The target, a PX domain-containing protein from Saprolegniaceae, offers an exposed strand edge beside a helix. A binder must satisfy the strand's backbone hydrogen bonds, cover nonpolar side chains and accommodate several lysines and arginines, all at once. Every structure and outcome here is a computed prediction, and none rests on a binding measurement.

Target sequence: MLPLLRSSLSSSEKQSLRCCVRGTSVVKRQGLFLSSLQVLYHIKVRVADEVWVSQTAMDDILQLHAQLLSIAKQHCTEFTKALSSLPCPKEPLFKKTEMLVIKGMCGELEHYLLNLVKLCERFDTPDVDLVEAQTLHFLKAAALQSSH

Starting binder: QRERERERERDREMQEILRLALEAADELKKRSGGREVEVQVTFYLERNEGRLVFAGPAVTIRLLSQ

Predicted complex (target, then binder):
Amino acid sequence: MLPLLRSSLSSSEKQSLRCCVRGTSVVKRQGLFLSSLQVLYHIKVRVADEVWVSQTAMDDILQLHAQLLSIAKQHCTEFTKALSSLPCPKEPLFKKTEMLVIKGMCGELEHYLLNLVKLCERFDTPDVDLVEAQTLHFLKAAALQSSH
Amino acid sequence: QRERERERERDREMQEILRLALEAADELKKRSGGREVEVQVTFYLERNEGRLVFAGPAVTIRLLSQ
Repeated sequence: MLPLLRSSLSSSEKQSLRCCVRGTSVVKRQGLFLSSLQVLYHIKVRVADEVWVSQTAMDDILQLHAQLLSIAKQHCTEFTKALSSLPCPKEPLFKKTEMLVIKGMCGELEHYLLNLVKLCERFDTPDVDLVEAQTLHFLKAAALQSSH
Repeated sequence: QRERERERERDREMQEILRLALEAADELKKRSGGREVEVQVTFYLERNEGRLVFAGPAVTIRLLSQ
């Protein structure tokens, strides 16, 4: 009962879903045989009364976008066309830890998230609900567990 | 003009801090007998008149147990 009520009440939730990029982390791990270098982007998410910070690599954003397109293409609606036209940020192959590159990627990610939310507010078809649900699931799964 | 130059200087400072943090982690790994090392450098973003500028950073370097 409450999950359905919460879904119907969330018709105004789109005004409360807001994202901004609050920072980034460069993480290097040097193990015995392997090393890795990764850039993580910190997304502040506000949904109704909840606020949290999600941490994600840009490759995970690419995977999310592909999943959203797969959902939307099953319906081939006007929303599908709009979402297909939304540029998804992608890290360059080189210089991904240069500060100017990171700053640009933060801006691109923030712009992507803003426009994704706006698209979901403009259209009123079942595929939009599925895209919103997948996006929120991603952001919650990427949430930082605790403050240190 | 001056403000764009200050932003570029800040970006170069942040880049240098990142470089030094990564080098310190490499040195710590050598001194620890090859134990796994994690370095995390966090840069915060602020909006200044609609432009993104870096603040911070915060640096964490840890020796991980084997």

The binder has a helix and two strands, the first of which pairs with the target's strand between Arg22 and Gln30. Substitutions always refer to the binder, and each variant is compared with the working design, the best one up to that point.

## L22F/K29V

In the binder's helix, Leu22 rests against target Lys28, and Lys29 against target Gln30. What does L22F/K29V do?

The pair is predicted to be advantageous and enters the working design. Phe22 reaches target Val26, Lys28 and Leu37, while Val29 meets target Gln30, Gly31 and Leu32. Broader nonpolar coverage probably outweighs the loss of binder Asp26's salt bridge to target Lys28, though neither substitution can be credited alone.

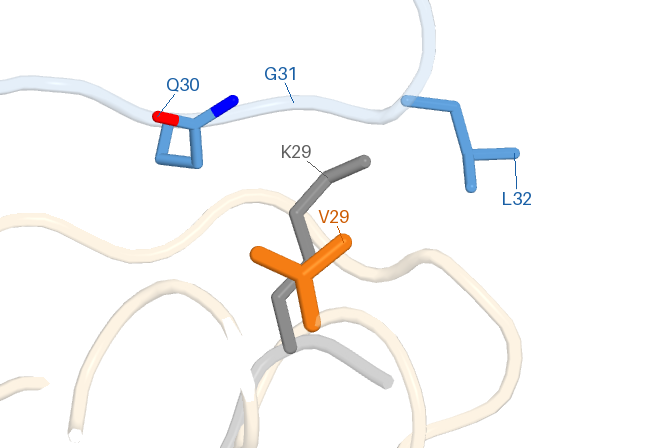
K29V beside target Gln30, Gly31 and Leu32, with the old side chain gray, the new one orange and the target blue. Throughout, dashed lines are the polar contacts of just the one model drawn; the text goes by what most predictions agree on, which may be fewer bonds.

## L18F

Binder Leu18, also in the helix, contacts target Val26. How does an aromatic ring fare here?

L18F is predicted to be damaging. Phe18 adds target Thr97, Met99 and Ile102, but binder Leu52 loses target Lys103. The ring may crowd its neighbors despite touching more of the target.

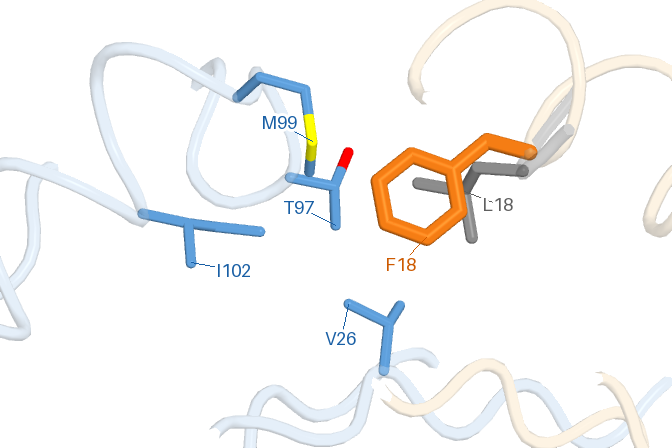
L18F with target Val26, Thr97, Met99 and Ile102.

## F22W/G34W

Binder Phe22 covers target Val26, Lys28 and Leu37, while Gly34, in a loop, grazes target Leu32. What happens when both become tryptophan?

The predicted effect is damaging. Trp22 reaches only the same partners, and Trp34 finds no stable contact. Either extra bulk or the loss of a flexible loop glycine could be responsible.

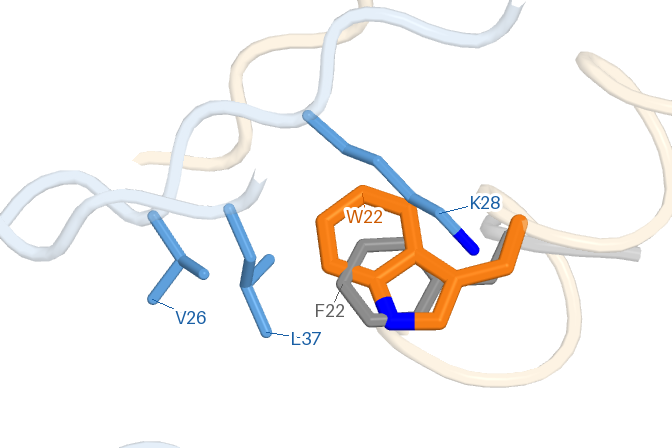
F22W with target Val26, Lys28 and Leu37.

## Y44D

Tyr44, on the binder's first strand, only brushes target Arg22 and Gly23. How does aspartate compare?

Y44D is predicted to be damaging. Asp44 stays just as peripheral, and although binder Glu7 gains a salt bridge to target Lys103, binder Leu45 loses target Val21, and binder Leu52 loses target Lys103 and Cys106. Aspartate's poor fit to strand geometry may unsettle this packing.

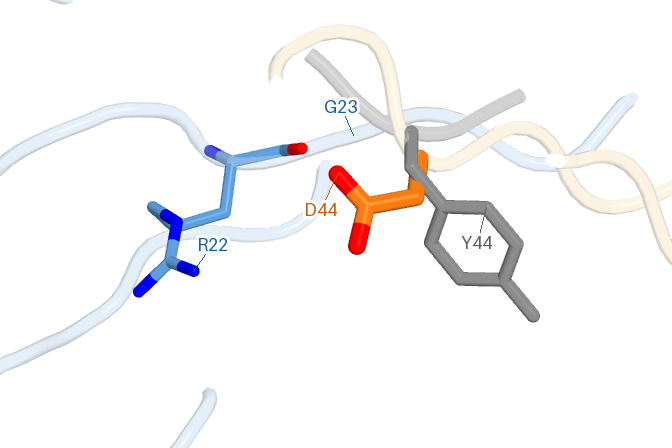
Y44D near target Arg22 and Gly23.

## P57A

Pro57, in the binder's second strand, has no steady contact with the target. Does replacing it with alanine matter?

P57A is predicted to be advantageous and is carried forward. Ala57 makes no steady contact either. Binder Phe43 gains target Thr24, while binder Leu45 and Phe54 lose target Val21 and Ile102, respectively. These shifts do not explain the gain, but restoring the backbone NH that proline lacks may help the binder's sheet.

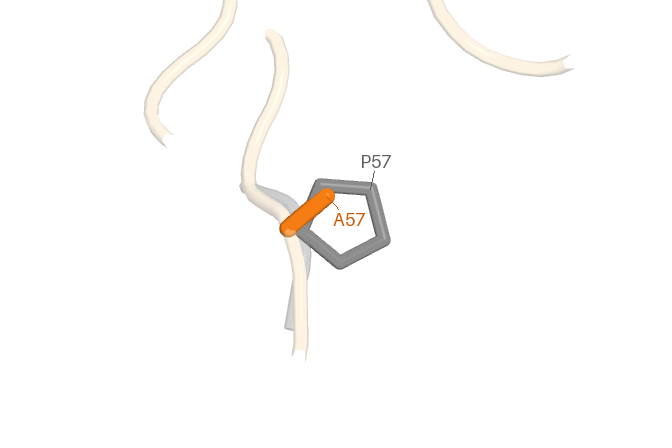
P57A, with no target residue close enough to be drawn.

## D26S

The binder's helical Asp26 now just skims target Gln30. What follows from D26S?

Serine is predicted to be tolerated, with no clear gain, so Asp26 stays. Ser26 is equally marginal, and with the salt bridge already gone, the charge probably has little to contribute.

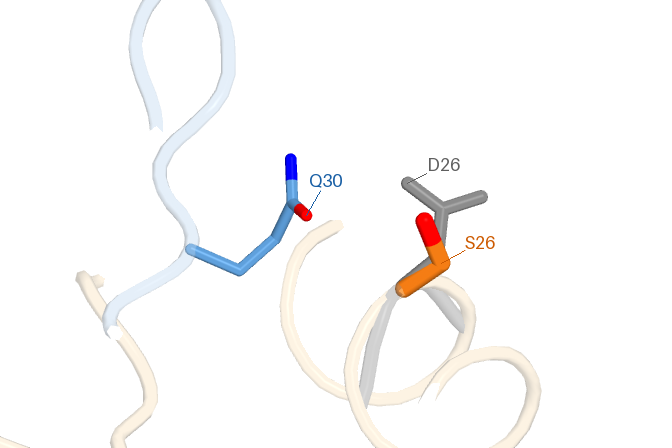
D26S near target Gln30.

## E38K

On the binder's first strand, Glu38 lies against target Val27 and forms a salt bridge with target Arg29. What does reversing its charge do?

E38K is predicted to be tolerated, leaving the working design unchanged. Lys38 keeps the Val27 contact but brings a positive charge near Arg29. Water may screen this pair, making both attraction and repulsion weak.

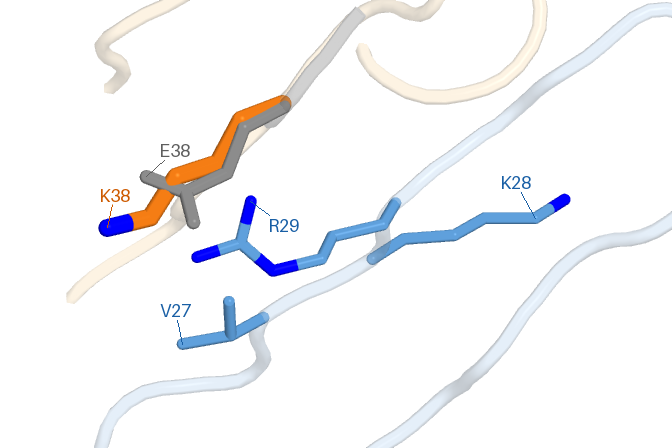
E38K with target Val27, Lys28 and Arg29.

## Y44S

Binder Tyr44 still sits at the fringe of target Arg22 and Gly23. What about a small, neutral replacement?

The prediction is that Y44S is tolerated, though it is not adopted. Ser44 hardly touches either residue, and binder Phe43 loses target Val26. The ring thus seems dispensable, suggesting that the earlier penalty came from aspartate itself.

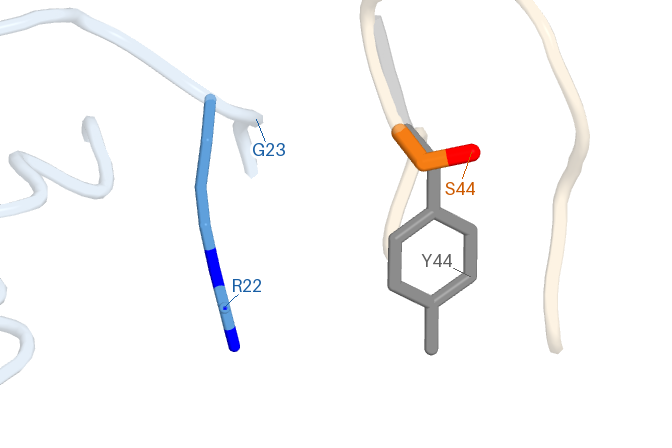
Y44S near target Arg22 and Gly23.

## V39W/F54E

Binder Val39 pairs backbones with target Lys28 and packs against it, while Phe54, on the second strand, covers target Met99 and Lys103. How does V39W/F54E fare?

This variant is predicted to be severely damaging. Trp39 keeps the pairing and adds target Val26, but Glu54 has no lasting target contact. Binder Phe43 also loses target Thr24 and Val26, and binder Leu45 no longer packs on target Arg22. Crowding at 39 and lost nonpolar cover at 54 may both contribute.

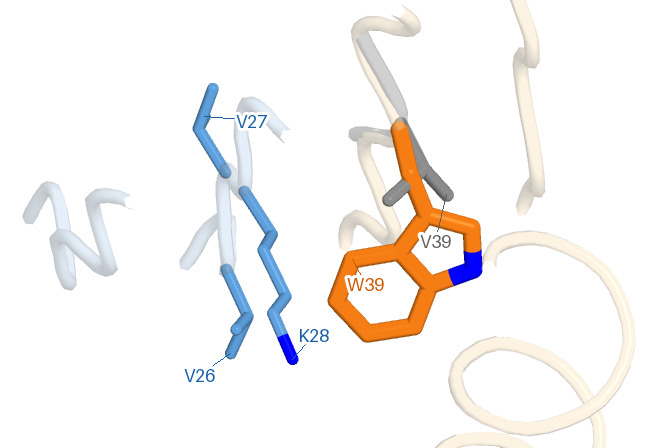
V39W with target Val26, Val27 and Lys28.

## V39L/L45I

Binder Val39 pairs with target Lys28, and binder Leu45 pairs with target Arg22 while packing against it, Gly23 and Cys106. What comes of exchanging both for related side chains?

V39L/L45I is predicted to be tolerated and is not retained. Both backbone pairings persist, although Ile45 gives up its packing on Arg22. Similar aliphatic shapes probably preserve the overall fit.

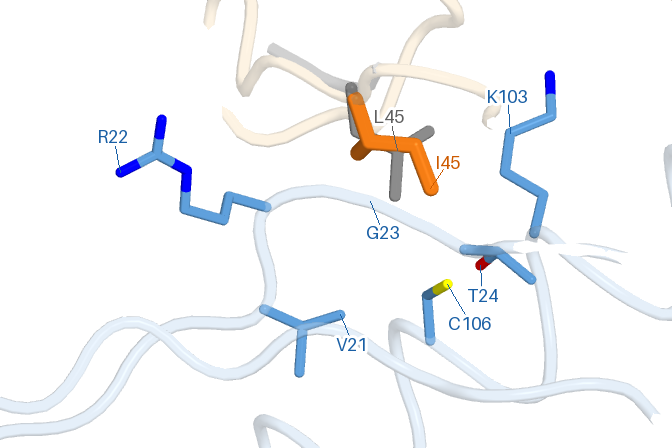
L45I with target Val21, Arg22, Gly23, Thr24, Lys103 and Cys106.

## V39F

What if binder Val39, lying against target Lys28, becomes phenylalanine on its own?

A damaging effect is predicted. Phe39 keeps the same hydrogen bonding and packing partner, so the contacts offer no explanation. Taken with the leucine and tryptophan variants, the result suggests limited room for an aromatic ring.

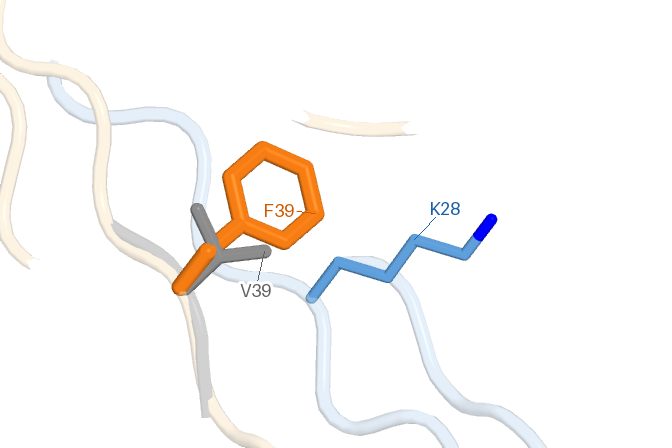
V39F beside target Lys28.

## E38R/F43W

Binder Glu38 contacts target Val27 and Arg29, while binder Phe43 pairs backbones with target Thr24 and packs against it, Val26 and Met99. What is the effect of E38R/F43W?

Together they are predicted to be tolerated, and the working design stands. Arg38 retains only Val27, whereas Trp43 keeps its partners and adds target Ser25. Position 43 appears to have room for a larger ring.

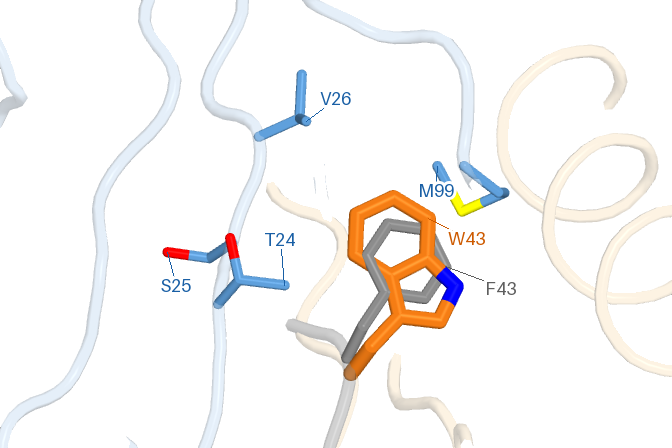
F43W with target Thr24, Ser25, Val26 and Met99.

## E36A

Glu36, early in the binder's first strand, lightly touches target Arg29, Gln30 and Gly31. What does trimming it to alanine do?

E36A is predicted to be tolerated without improving the design. Ala36 merely brushes Gln30 and Gly31, and the glutamate was probably too loosely engaged to be missed.

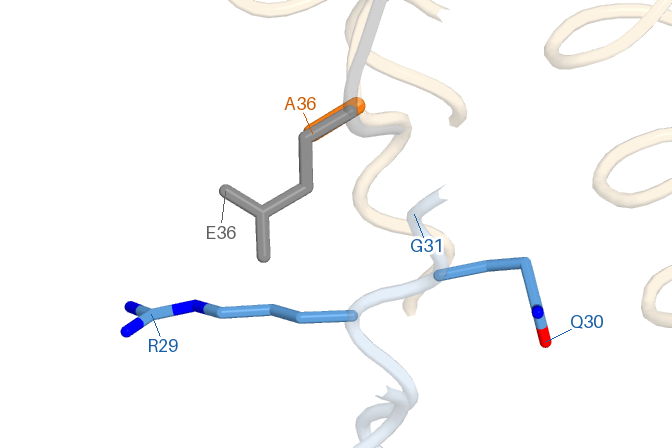
E36A near target Arg29, Gln30 and Gly31.

## E38R

Binder Glu38 still packs on target Val27 and bridges to target Arg29. How does arginine fare by itself?

E38R, too, is predicted to be tolerated and is not kept. Arg38 packs against both residues without the salt bridge. Glutamate, lysine and arginine all reach Val27, so their nonpolar stems may matter more than their charges.

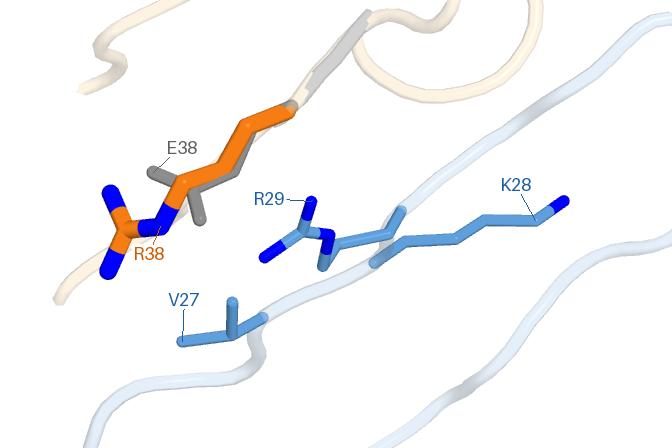
E38R with target Val27, Lys28 and Arg29.

## E36D

Binder Glu36 remains at the edge of target Arg29, Gln30 and Gly31. What if it is shortened but stays acidic?

Aspartate is predicted to be tolerated, and Glu36 remains. Like alanine, Asp36 only grazes Gln30 and Gly31, consistent with a position that contributes little.

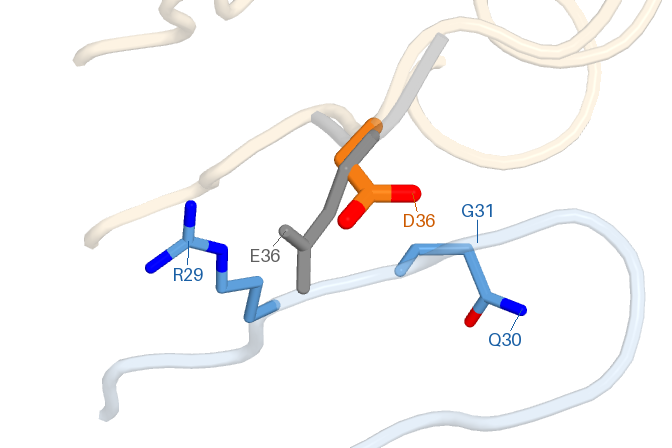
E36D near target Arg29, Gln30 and Gly31.

## Q15E/L18F

In the binder's helix, Gln15 hydrogen-bonds to the backbone of target Thr97 and Met99 and packs on Met99, while Leu18 contacts target Val26. What does Q15E/L18F bring?

The combination is predicted to be damaging. Glu15 still touches Met99 but loses the hydrogen bonds, plausibly because it lacks glutamine's amide donor. Phe18 contacts Val26 and Met99, while binder Met14 loses Met99. Since L18F was already unfavorable alone, the cost of Q15E is uncertain.

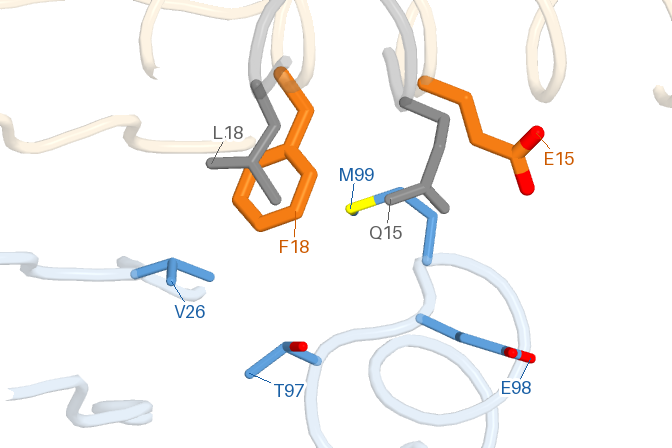
Q15E/L18F with target Val26, Thr97, Glu98 and Met99.

## What the target asks of a binder

The best design carries L22F/K29V/P57A and is predicted to be far better than the start, with a confidently modelled interface.

Final binder: QRERERERERDREMQEILRLAFEAADELVKRSGGREVEVQVTFYLERNEGRLVFAGAAVTIRLLSQ

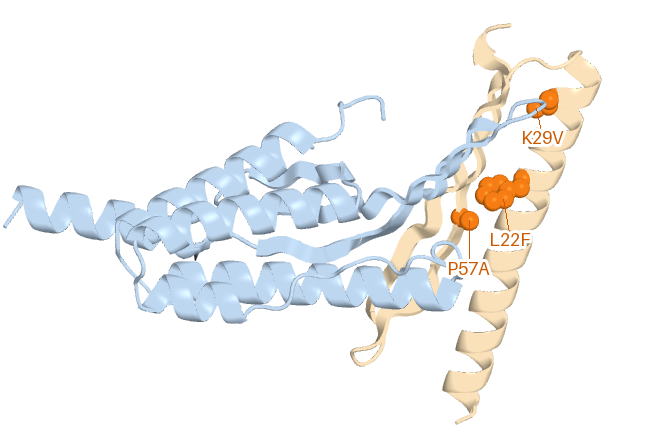
The final complex, with the target pale blue, the binder pale orange and the side chains that differ from the start as orange spheres.

The predictions favor a binder strand whose positions 37, 39, 41, 43 and 45 pair with target Gln30, Lys28, Val26, Thr24 and Arg22. Around it, they favor fitted nonpolar side chains: leucine at 18 over target Val26, phenylalanine at 22 and valine at 29 toward target Leu37 and Leu32, modest aliphatic residues at 39 and 45, and aromatic rings at 43 and 54 over target Met99.

The best model also keeps binder Gln15's hydrogen bonds and the salt bridges from binder Asp11 and Arg47 to target Lys103 and Glu110, though none is tested in isolation. Charge appears to matter little at binder positions 26, 36 and 38.

The predictions argue against phenylalanine at 18 or 39, aspartate at 44 and proline at 57, and against the combinations F22W/G34W and, most strongly, V39W/F54E.